Q: The target is Fibronectin-binding protein from Paracoccaceae, possibly a single domain of it.

Target sequence: MDKFRRGMLVALAALPLVQGAQAQGVGLSGAYVAYGLNPDGSAYQGDVTIIHAGQSVAMTWRIGNDTYRGEGTLEGRVLSVNWGDGQPVIYVVMPNGALHGTWADGTALEKLVPD

Starting antibody Fv: VH: EVQLVQSGAEVKKPGASVKVSCKASGYTITNQFTYWVRQAPGQGLEWIGEIETIKGWTNFNEKFKSRATLTVDTSTSTAYLELSSLRSEDTAVYYCARFPFENYWGQGTLVTVSS VL: DIQMTQSPSSLSASVGDRVTITCKASQNVYSWLAWFQQKPGKAPKGLIYSASKLYSGVPSRFSGSGSGTDFTLTISSLQPEDFATYYCQQHRYVPYTFGQGTKVEIK

Predicted starting complex, target first:
Amino acid sequence: MDKFRRGMLVALAALPLVQGAQAQGVGLSGAYVAYGLNPDGSAYQGDVTIIHAGQSVAMTWRIGNDTYRGEGTLEGRVLSVNWGDGQPVIYVVMPNGALHGTWADGTALEKLVPD
Amino acid sequence: EVQLVQSGAEVKKPGASVKVSCKASGYTITNQFTYWVRQAPGQGLEWIGEIETIKGWTNFNEKFKSRATLTVDTSTSTAYLELSSLRSEDTAVYYCARFPFENYWGQGTLVTVSS
Amino acid sequence: DIQMTQSPSSLSASVGDRVTITCKASQNVYSWLAWFQQKPGKAPKGLIYSASKLYSGVPSRFSGSGSGTDFTLTISSLQPEDFATYYCQQHRYVPYTFGQGTKVEIK
């Protein structure tokens, strides 16, 4: 049975403000493992933390010896994160809590799996 | 209302250590960055470092990295800055703040280092 | 370290004046720039984050603009409670450095 349909009926019919309140502060927050493909197809792996408050998201990546910061906005299931010079990372929030994303103008991929 | 309440003023001798606490009330400190800033008498603001509560990751101004320790006790919603090997130039008001989406600062803790 | 340079270091103004403070970064910090207000004996208070976004509860007479290396804080009509010292801070690259401050005094 589709959990999304049952959850959406509660959120859609009775509790739109409750769904917003339920999402505040803790929806995506937590630790993740990143599995990525660079534009040239080479793989990388790293650790990620996400802080999520309302629609706002702050992210930290630690990949090898490098640390990256990002700030972004969640609208629906789409998370857009500005992490510096140029194109944002765009993720889709999956039903299982993973984030599937792309960066470098769609030429690179990154999956975040809850730790 | 979120409040950050810091521990009281301290007087220390050169070479000692100080531990400043920053207790969040009204919210849990989880899923947040806490950053620490100091201000010497008559001077501007200087960023010391930050800690996030998910992985306990820290970043420091290199000036303080060898002497500063940041910790968080999530059960009490309290962040701590410990600064060791104090010198007279460490005399300052020390502030905690939440970063980047919140507008909350602690009231400040005066640490005086004198012979 | 990225040096943040504010101009002017101080200014005198009257209630109702338009006040403009600039902040220059020694390197590109994109939009990762915040503005703070501090009154004597008090903690700093955030005004602006991400160069132009107001923190909740900050009056709309405050505005921020700029990107890259050049940023501006504007107070459209100065109020008595706005006499304070203002700081910019970049938070793109560690350490997150502050400007030296701009003191706004009553004329």
């Amino acid at each position: 049975m589709d959990k999304f349909r049952r959850g959406m009926l509660v959120a859609l019919a009775a509790l739109p403000l409750v769904q917003g309140a339920q999402a505040q502060g803790v929806g995506l927050s937590g630790a993740y493992v990143a599995y990525g493909l660079n534009p040239d197809g080479s793989a990388y792996q790293g650790d990620v933390t996400i802080i999520h408050a309302g629609q706002s998201v702050a992210m930290t990546w630690r990949i090898g010896n490098d640390t990256y910061r990002g700030e972004g906005t969640l609208e629906g299931r789409v998370l857009s994160v500005n992490w510096g010079d140029g194109q944002p990372v765009i993720y889709v929030v999956m039903p299982n809590g993973a984030l599937h994303g792309t960066w470098a103008d769609g030429t690179a991929l990154e999956k975040l799996v809850p730790d | 209302e979120v409040q950050l309440v810091q521990s009281g003023a301290e007087v220390k001798k050169p070479g000692a250590s100080v531990k400043v606490s920053c207790k969040a009330s009204g919210y849990t400190i989880t899923n947040q960055f806490t950053y620490w800033v100091r201000q010497a008498p008559g001077q501007g603001l200087e960023w010391i470092g930050e800690i996030e509560t998910i992985k306990g990751w820290t970043n420091f101004n290199e000036k303080f990295k060898s002497r500063a320790t940041l910790t968080v006790d999530t059960s009490t919603s309290t962040a701590y800055l410990e600064l060791s090997s104090l010198r007279s130039e460490d005399t300052a008001v020390y502030y905690c703040a939440r970063f980047p989406f919140e507008n909350y600062w602690g009231q400040g803790t005066l640490v005086t280092v004198s012979s | 370290d990225i040096q943040m340079t504010q101009s002017p270091s101080s200014l005198s103004a009257s209630v109702g004046d338009r006040v403009t403070i600039t902040c220059k970064a020694s390197q590109n910090v994109y939009s990762w720039l915040a503005w703070f207000q501090q009154k004597p004996g008090k903690a700093p208070k955030g005004l602006i984050y991400s160069a132009s976004k107001l923190y909740s509860g900050v009056p709309s007479r405050f505005s921020g603009s700029g990107s890259g290396t050049d940023f501006t804080l504007t107070i459209s009509s100065l109020q008595p409670e706005d006499f304070a010292t203002y700081y910019c801070q970049q938070h793109r690259y560690v350490p997150y450095t502050f400007g030296q401050g701009t003191k706004v005094e009553i004329k």

A: All structures and binding effects described here come from computation rather than measurement.

Q: With sequential numbering along each chain, H: and L: marking the antibody and target residues unprefixed, what does H:N59G in CDR-H2 do?

A: It is predicted to be neutral, so the start remains the baseline. H:N59 only grazes R69, and glycine makes no lasting contact. The pose shifts, but this asparagine seems to contribute little.

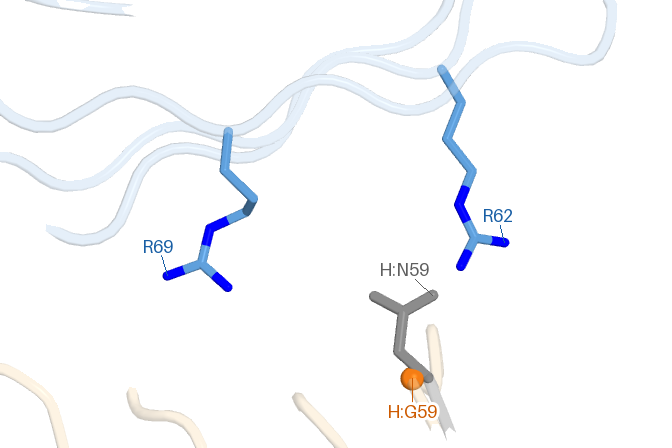
H:N59G near R62 and R69, with the old side chain gray, the new one orange and target residues blue. In every panel, a dashed line is a polar contact in that particular model; the text follows the consensus of the predictions, so the two can differ.

Q: What about L:R92L with L:V94N in CDR-L3?

A: The pair ranks better and becomes the baseline. L:R92 brushes W83 and G84, while neither new residue holds a steady contact. The pose moves and L:Y30 gains a hydrogen bond to the G84 backbone, so the benefit may be indirect.

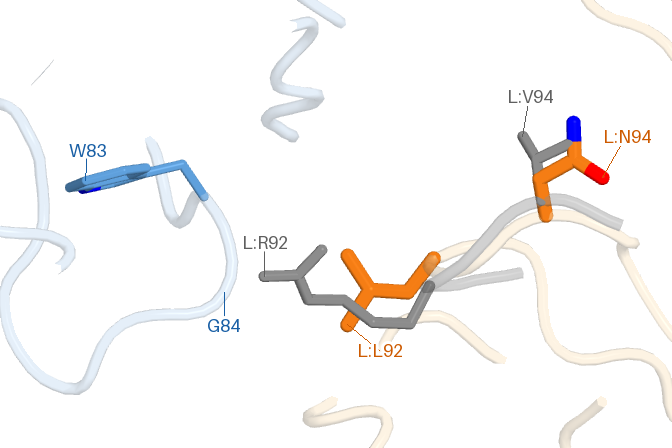
L:R92L and L:V94N with W83 and G84.

Q: How do H:W57E in CDR-H2 and L:Y96D in CDR-L3 fare?

A: They are predicted to be strongly deleterious and are dropped. In the baseline, H:W57 lies across D47, V48, T49, T60 and R62, and L:Y96 hydrogen bonds to R69. The variant has no reliable pose. Small acids plausibly cannot replace that aromatic surface, even near arginines.

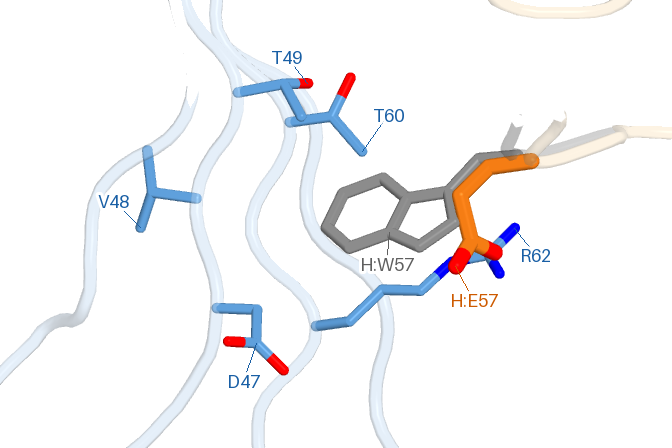
H:W57E laid onto the earlier pose, with D47, T49, T60 and R62.

Q: And H:K55R in CDR-H2 with L:K53N in CDR-L2?

A: This step ranks worse, so the baseline stands. H:K55 forms salt bridges with D47 and D115. Arginine keeps the D115 bridge and adds backbone hydrogen bonds to Y32 and V48, but loses the D47 bridge. L:N53 gives up faint contact with S56 and T73, and the L:Y30 bond to G84 disappears. Either replacement could be responsible.

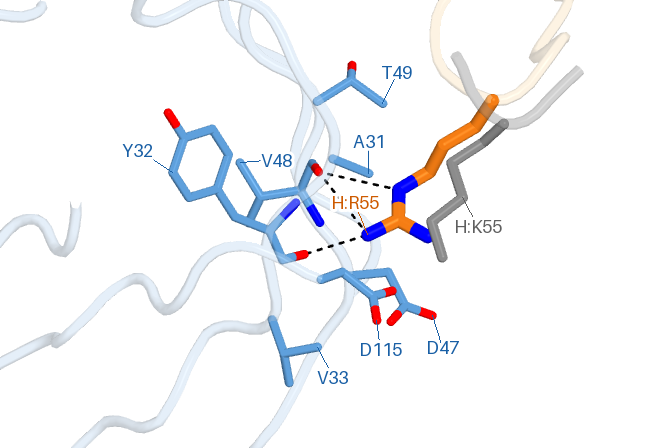
H:K55R with Y32, D47, V48 and D115.

Q: What follows from H:E50W in CDR-H2 plus L:W32A in CDR-L1?

A: They are predicted to impair binding and are not kept. H:E50 trades its salt bridge with R69 for tryptophan packing on T60. L:W32 covers R69, G70 and E71, which alanine no longer holds. Losing both a charge pair and a broad ring probably outweighs the new contact.

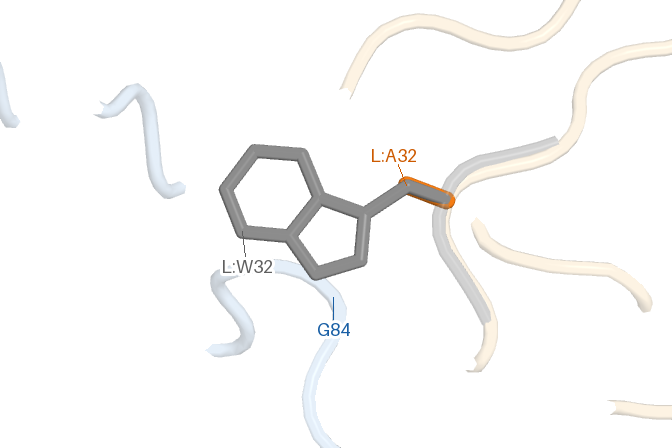
L:W32A near G84, with the old binder laid onto the new pose.

Q: What happens with H:F33Y in CDR-H1 and L:Y96L?

A: They rank about level with the baseline, which stays. H:Y33 retains packing on I51, loses it on R69, and uses its hydroxyl to bond with T60. Leucine at L:96 cannot make the tyrosine's hydrogen bond to R69. Gains and losses may cancel.

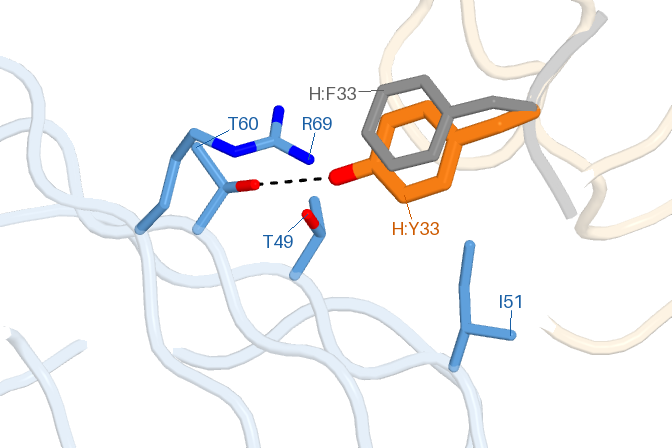
H:F33Y with I51, T60 and R69.

Q: How about H:Q32P in CDR-H1 together with H:K55Y?

A: The pair is far inferior by the score and is discarded. H:Q32 rests on I51 in the baseline, and H:K55 pairs with D47 and D115. The variant cannot be placed with confidence. Tyrosine removes the positive charge and proline may distort the loop, but their effects cannot be separated.

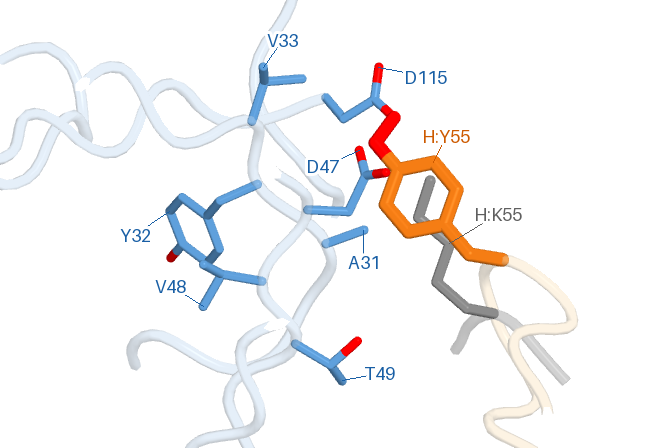
H:K55Y with A31, D47, T49 and D115.

Q: What of H:T58S in CDR-H2, with L:S50D and L:K53Y in CDR-L2?

A: These rank much worse, leaving the baseline unchanged. No dependable pose emerges. Beforehand, the H:T58 backbone bonds to R62, L:S50 bonds to E71, and L:K53 skims S56 and T73. Adding an acid near E71 while removing a lysine could cause repulsion, though that is only an inference.

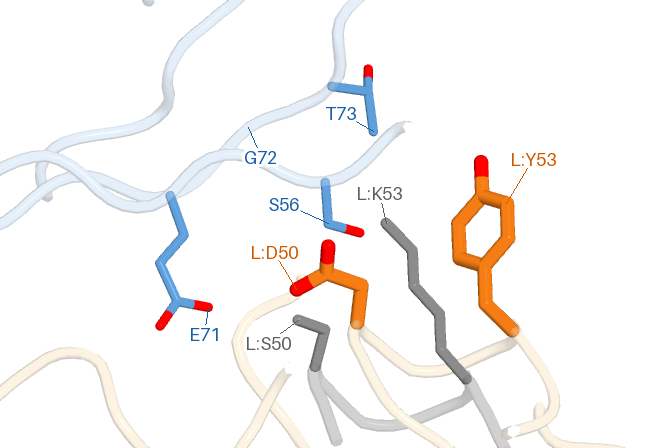
L:K53Y and L:S50D with S56, E71 and T73.

Q: What do H:I54H and H:W57Y do in CDR-H2?

A: They are predicted to impair binding severely and are rejected. H:I54 packs against G30, A31 and T49, whereas histidine keeps only A31. H:Y57 hydrogen bonds to D47 and still meets R62, but leaves V48, T49 and T60. The pose shifts and H:K55 also loses T49, suggesting that these more polar residues cover the strands poorly.

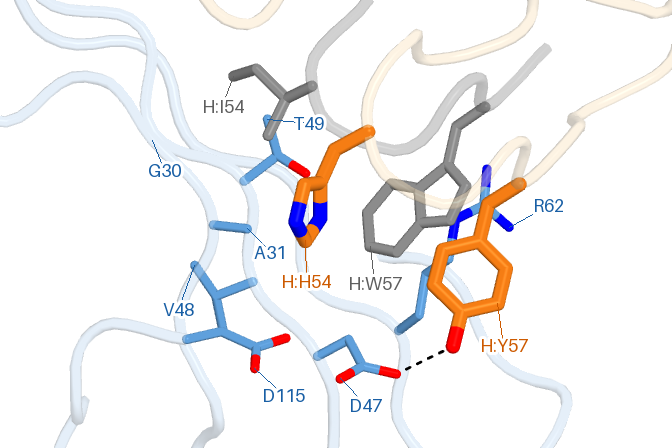
H:W57Y and H:I54H with A31, D47, T49 and R62.

Q: And L:Y30G in CDR-L1?

A: The predicted effect is neutral, and the baseline keeps tyrosine. Glycine gives up packing on G84 and D85 and the hydrogen bond to the G84 backbone. The contacts do not explain why this costs so little.

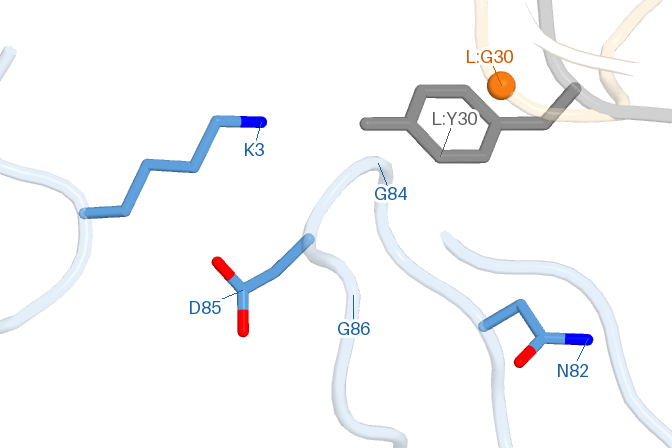
L:Y30G with G84, D85 and G86.

Q: How does L:W32F compare?

A: It is predicted to be beneficial and is carried forward. Phenylalanine keeps the tryptophan's contacts with R69, G70 and E71 and adds N82 and W83, while L:H91 gains a hydrogen bond to E71. The smaller ring apparently settles better into this patch.

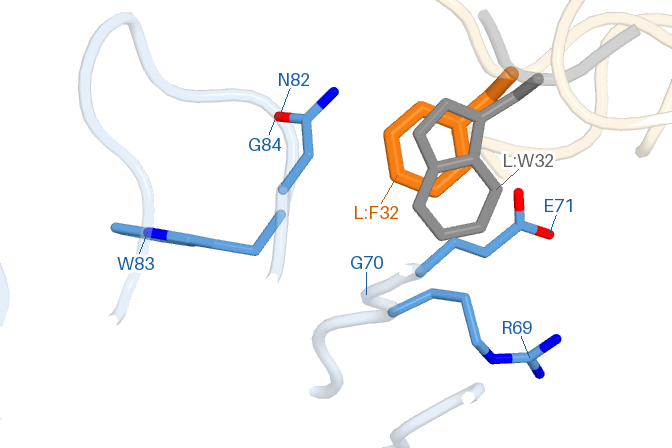
L:W32F with R69, G70, E71, N82 and W83.

Q: What about H:E50Q, H:I54Y and L:Y96F together?

A: The step is predicted to be highly deleterious and is set aside. The variant has no trustworthy pose. Glutamine lacks the charge that pairs H:E50 with R69, and phenylalanine lacks the hydroxyl that lets L:Y96 bond to it. Tyrosine may also crowd G30, A31 and T49, where H:I54 sits. No single cause is isolated.

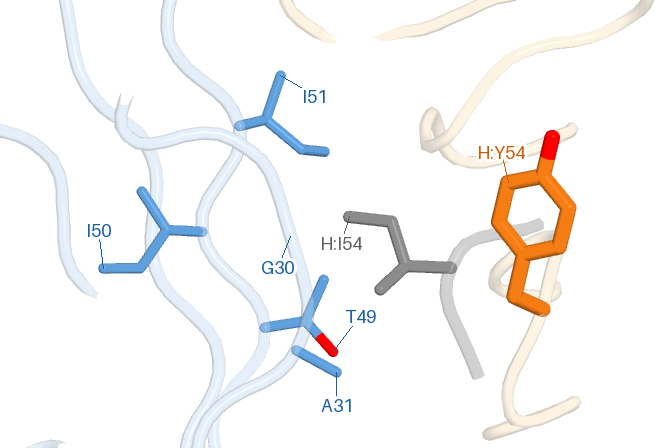
H:I54Y with G30, A31 and T49.

Q: What comes of H:Q32A with H:F33Y?

A: The pair is superior by the score and becomes the baseline. H:A32 largely withdraws from I51. H:Y33 keeps the phenylalanine's packing on I51 and R69 and adds a hydrogen bond to T60, while H:N31 bonds to the backbone of target H52. H:F33Y was part of a neutral pair earlier, so tyrosine alone cannot be credited.

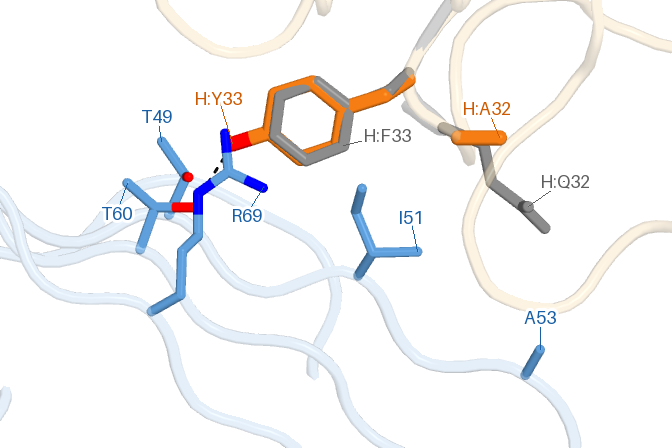
H:F33Y and H:Q32A with I51, T60 and R69.

Q: How do H:F101H in CDR-H3 and L:S31I in CDR-L1 perform?

A: They rank far worse and are not retained. H:F101 spreads over A53, S56, V57 and A58, but histidine merely grazes S56. L:I31 packs on N82, which serine only brushes, and H:N31 loses hydrogen bonds to S29 and H52. Uncovering the largely nonpolar patch is the likeliest cost.

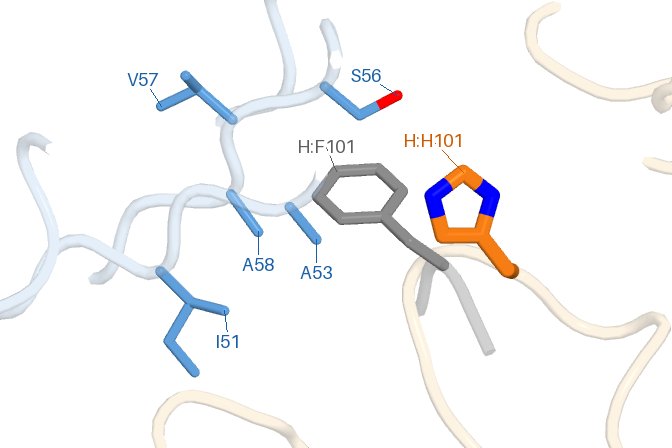
H:F101H with A53, S56, V57 and A58.

Q: What does H:W57S do?

A: It is predicted to impair binding greatly, so tryptophan stays. Serine touches R62 but abandons D47, V48, T49 and T60. New polar contacts from H:Y35 to R69 and H:K55 to D47 do not compensate. This lone replacement shows how much the prediction depends on H:W57, probably for its broad, flat ring.

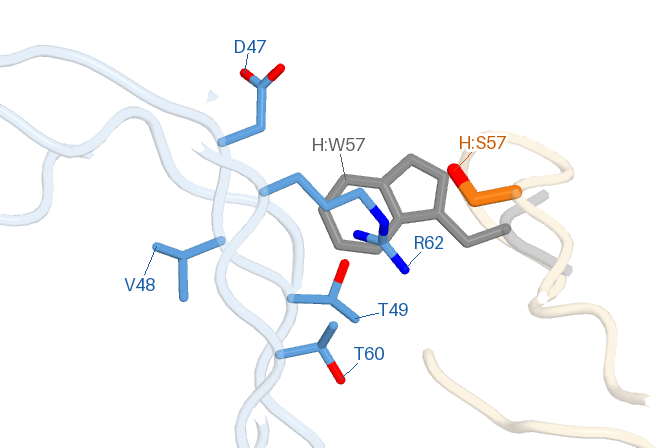
H:W57S with D47, V48, T49, T60 and R62.

Q: And H:Y33I with H:F99G in CDR-H3 and L:Y96L?

A: Together they are predicted to improve binding and become the baseline. H:I33 keeps I51 but releases T60 and R69, and H:G99 sheds faint contacts with R69 and E71. L:L96 packs on R69 instead of hydrogen bonding to it. L:N94 now supplies such a bond, and H:P100 meets I51. Removing bulky rings may let neighbours fit more closely, though no replacement earns individual credit.

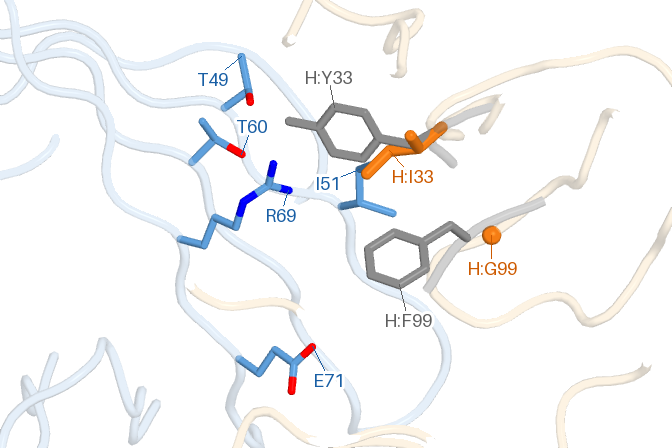
H:Y33I and H:F99G with I51, T60, R69 and E71.

Q: What about H:N31G in CDR-H1 with H:E50I?

A: The pair is predicted to be strongly deleterious, and the baseline holds. H:N31 rests on S29 and H:E50 pairs with R69 beforehand, but the variant's placement is uncertain. Losing the salt bridge would fit the other H:E50 variants, although each includes further replacements.

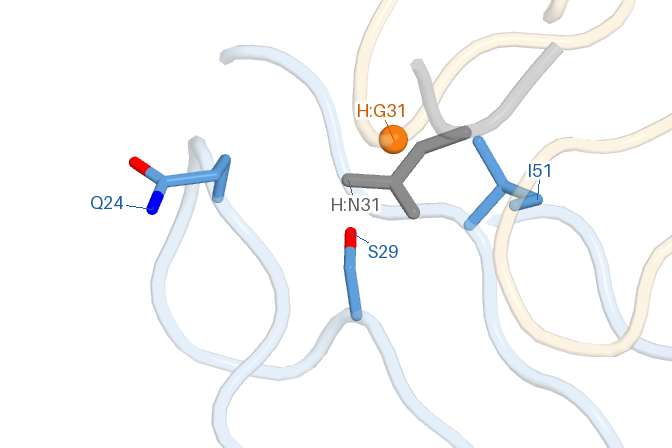
H:N31G with Q24, S29 and I51.

Q: Which design is best overall?

A: The design from the H:Y33I, H:F99G and L:Y96L step ranks far better than the start and has a confidently predicted interface. Relative to the start, it carries H:Q32A, H:F33I, H:F99G, L:W32F, L:R92L, L:V94N and L:Y96L.

Its sequence: VH: EVQLVQSGAEVKKPGASVKVSCKASGYTITNAITYWVRQAPGQGLEWIGEIETIKGWTNFNEKFKSRATLTVDTSTSTAYLELSSLRSEDTAVYYCARGPFENYWGQGTLVTVSS VL: DIQMTQSPSSLSASVGDRVTITCKASQNVYSFLAWFQQKPGKAPKGLIYSASKLYSGVPSRFSGSGSGTDFTLTISSLQPEDFATYYCQQHLYNPLTFGQGTKVEIK

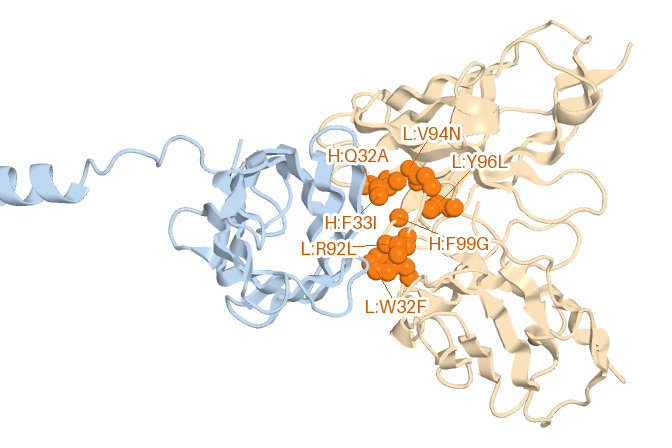
The whole final complex, with the target pale blue, the binder pale orange and side chains that differ from the start as orange spheres.

Q: What does this target want from a binder?

A: The predictions favor nonpolar cover for its strands. The clearest evidence supports tryptophan at H:57, across D47 to T49, T60 and R62, and phenylalanine at L:32, between E71 and W83. Combined replacements also point to H:F101 over A53 to A58 and H:I54 against G30, A31 and T49, with H:I33 sufficing at I51.

Around that packing, they favor complementary polar groups: H:E50 and L:N94 for R69, H:K55 for D115, and L:S50 and L:H91 for E71. The side chains of H:N59 and L:Y30 appear dispensable.

Above all, they argue against shrinking H:W57. More tentatively, they disfavor polar replacements at H:54 or H:101, removing the charge at H:50 or H:55, and placing an acid beside E71.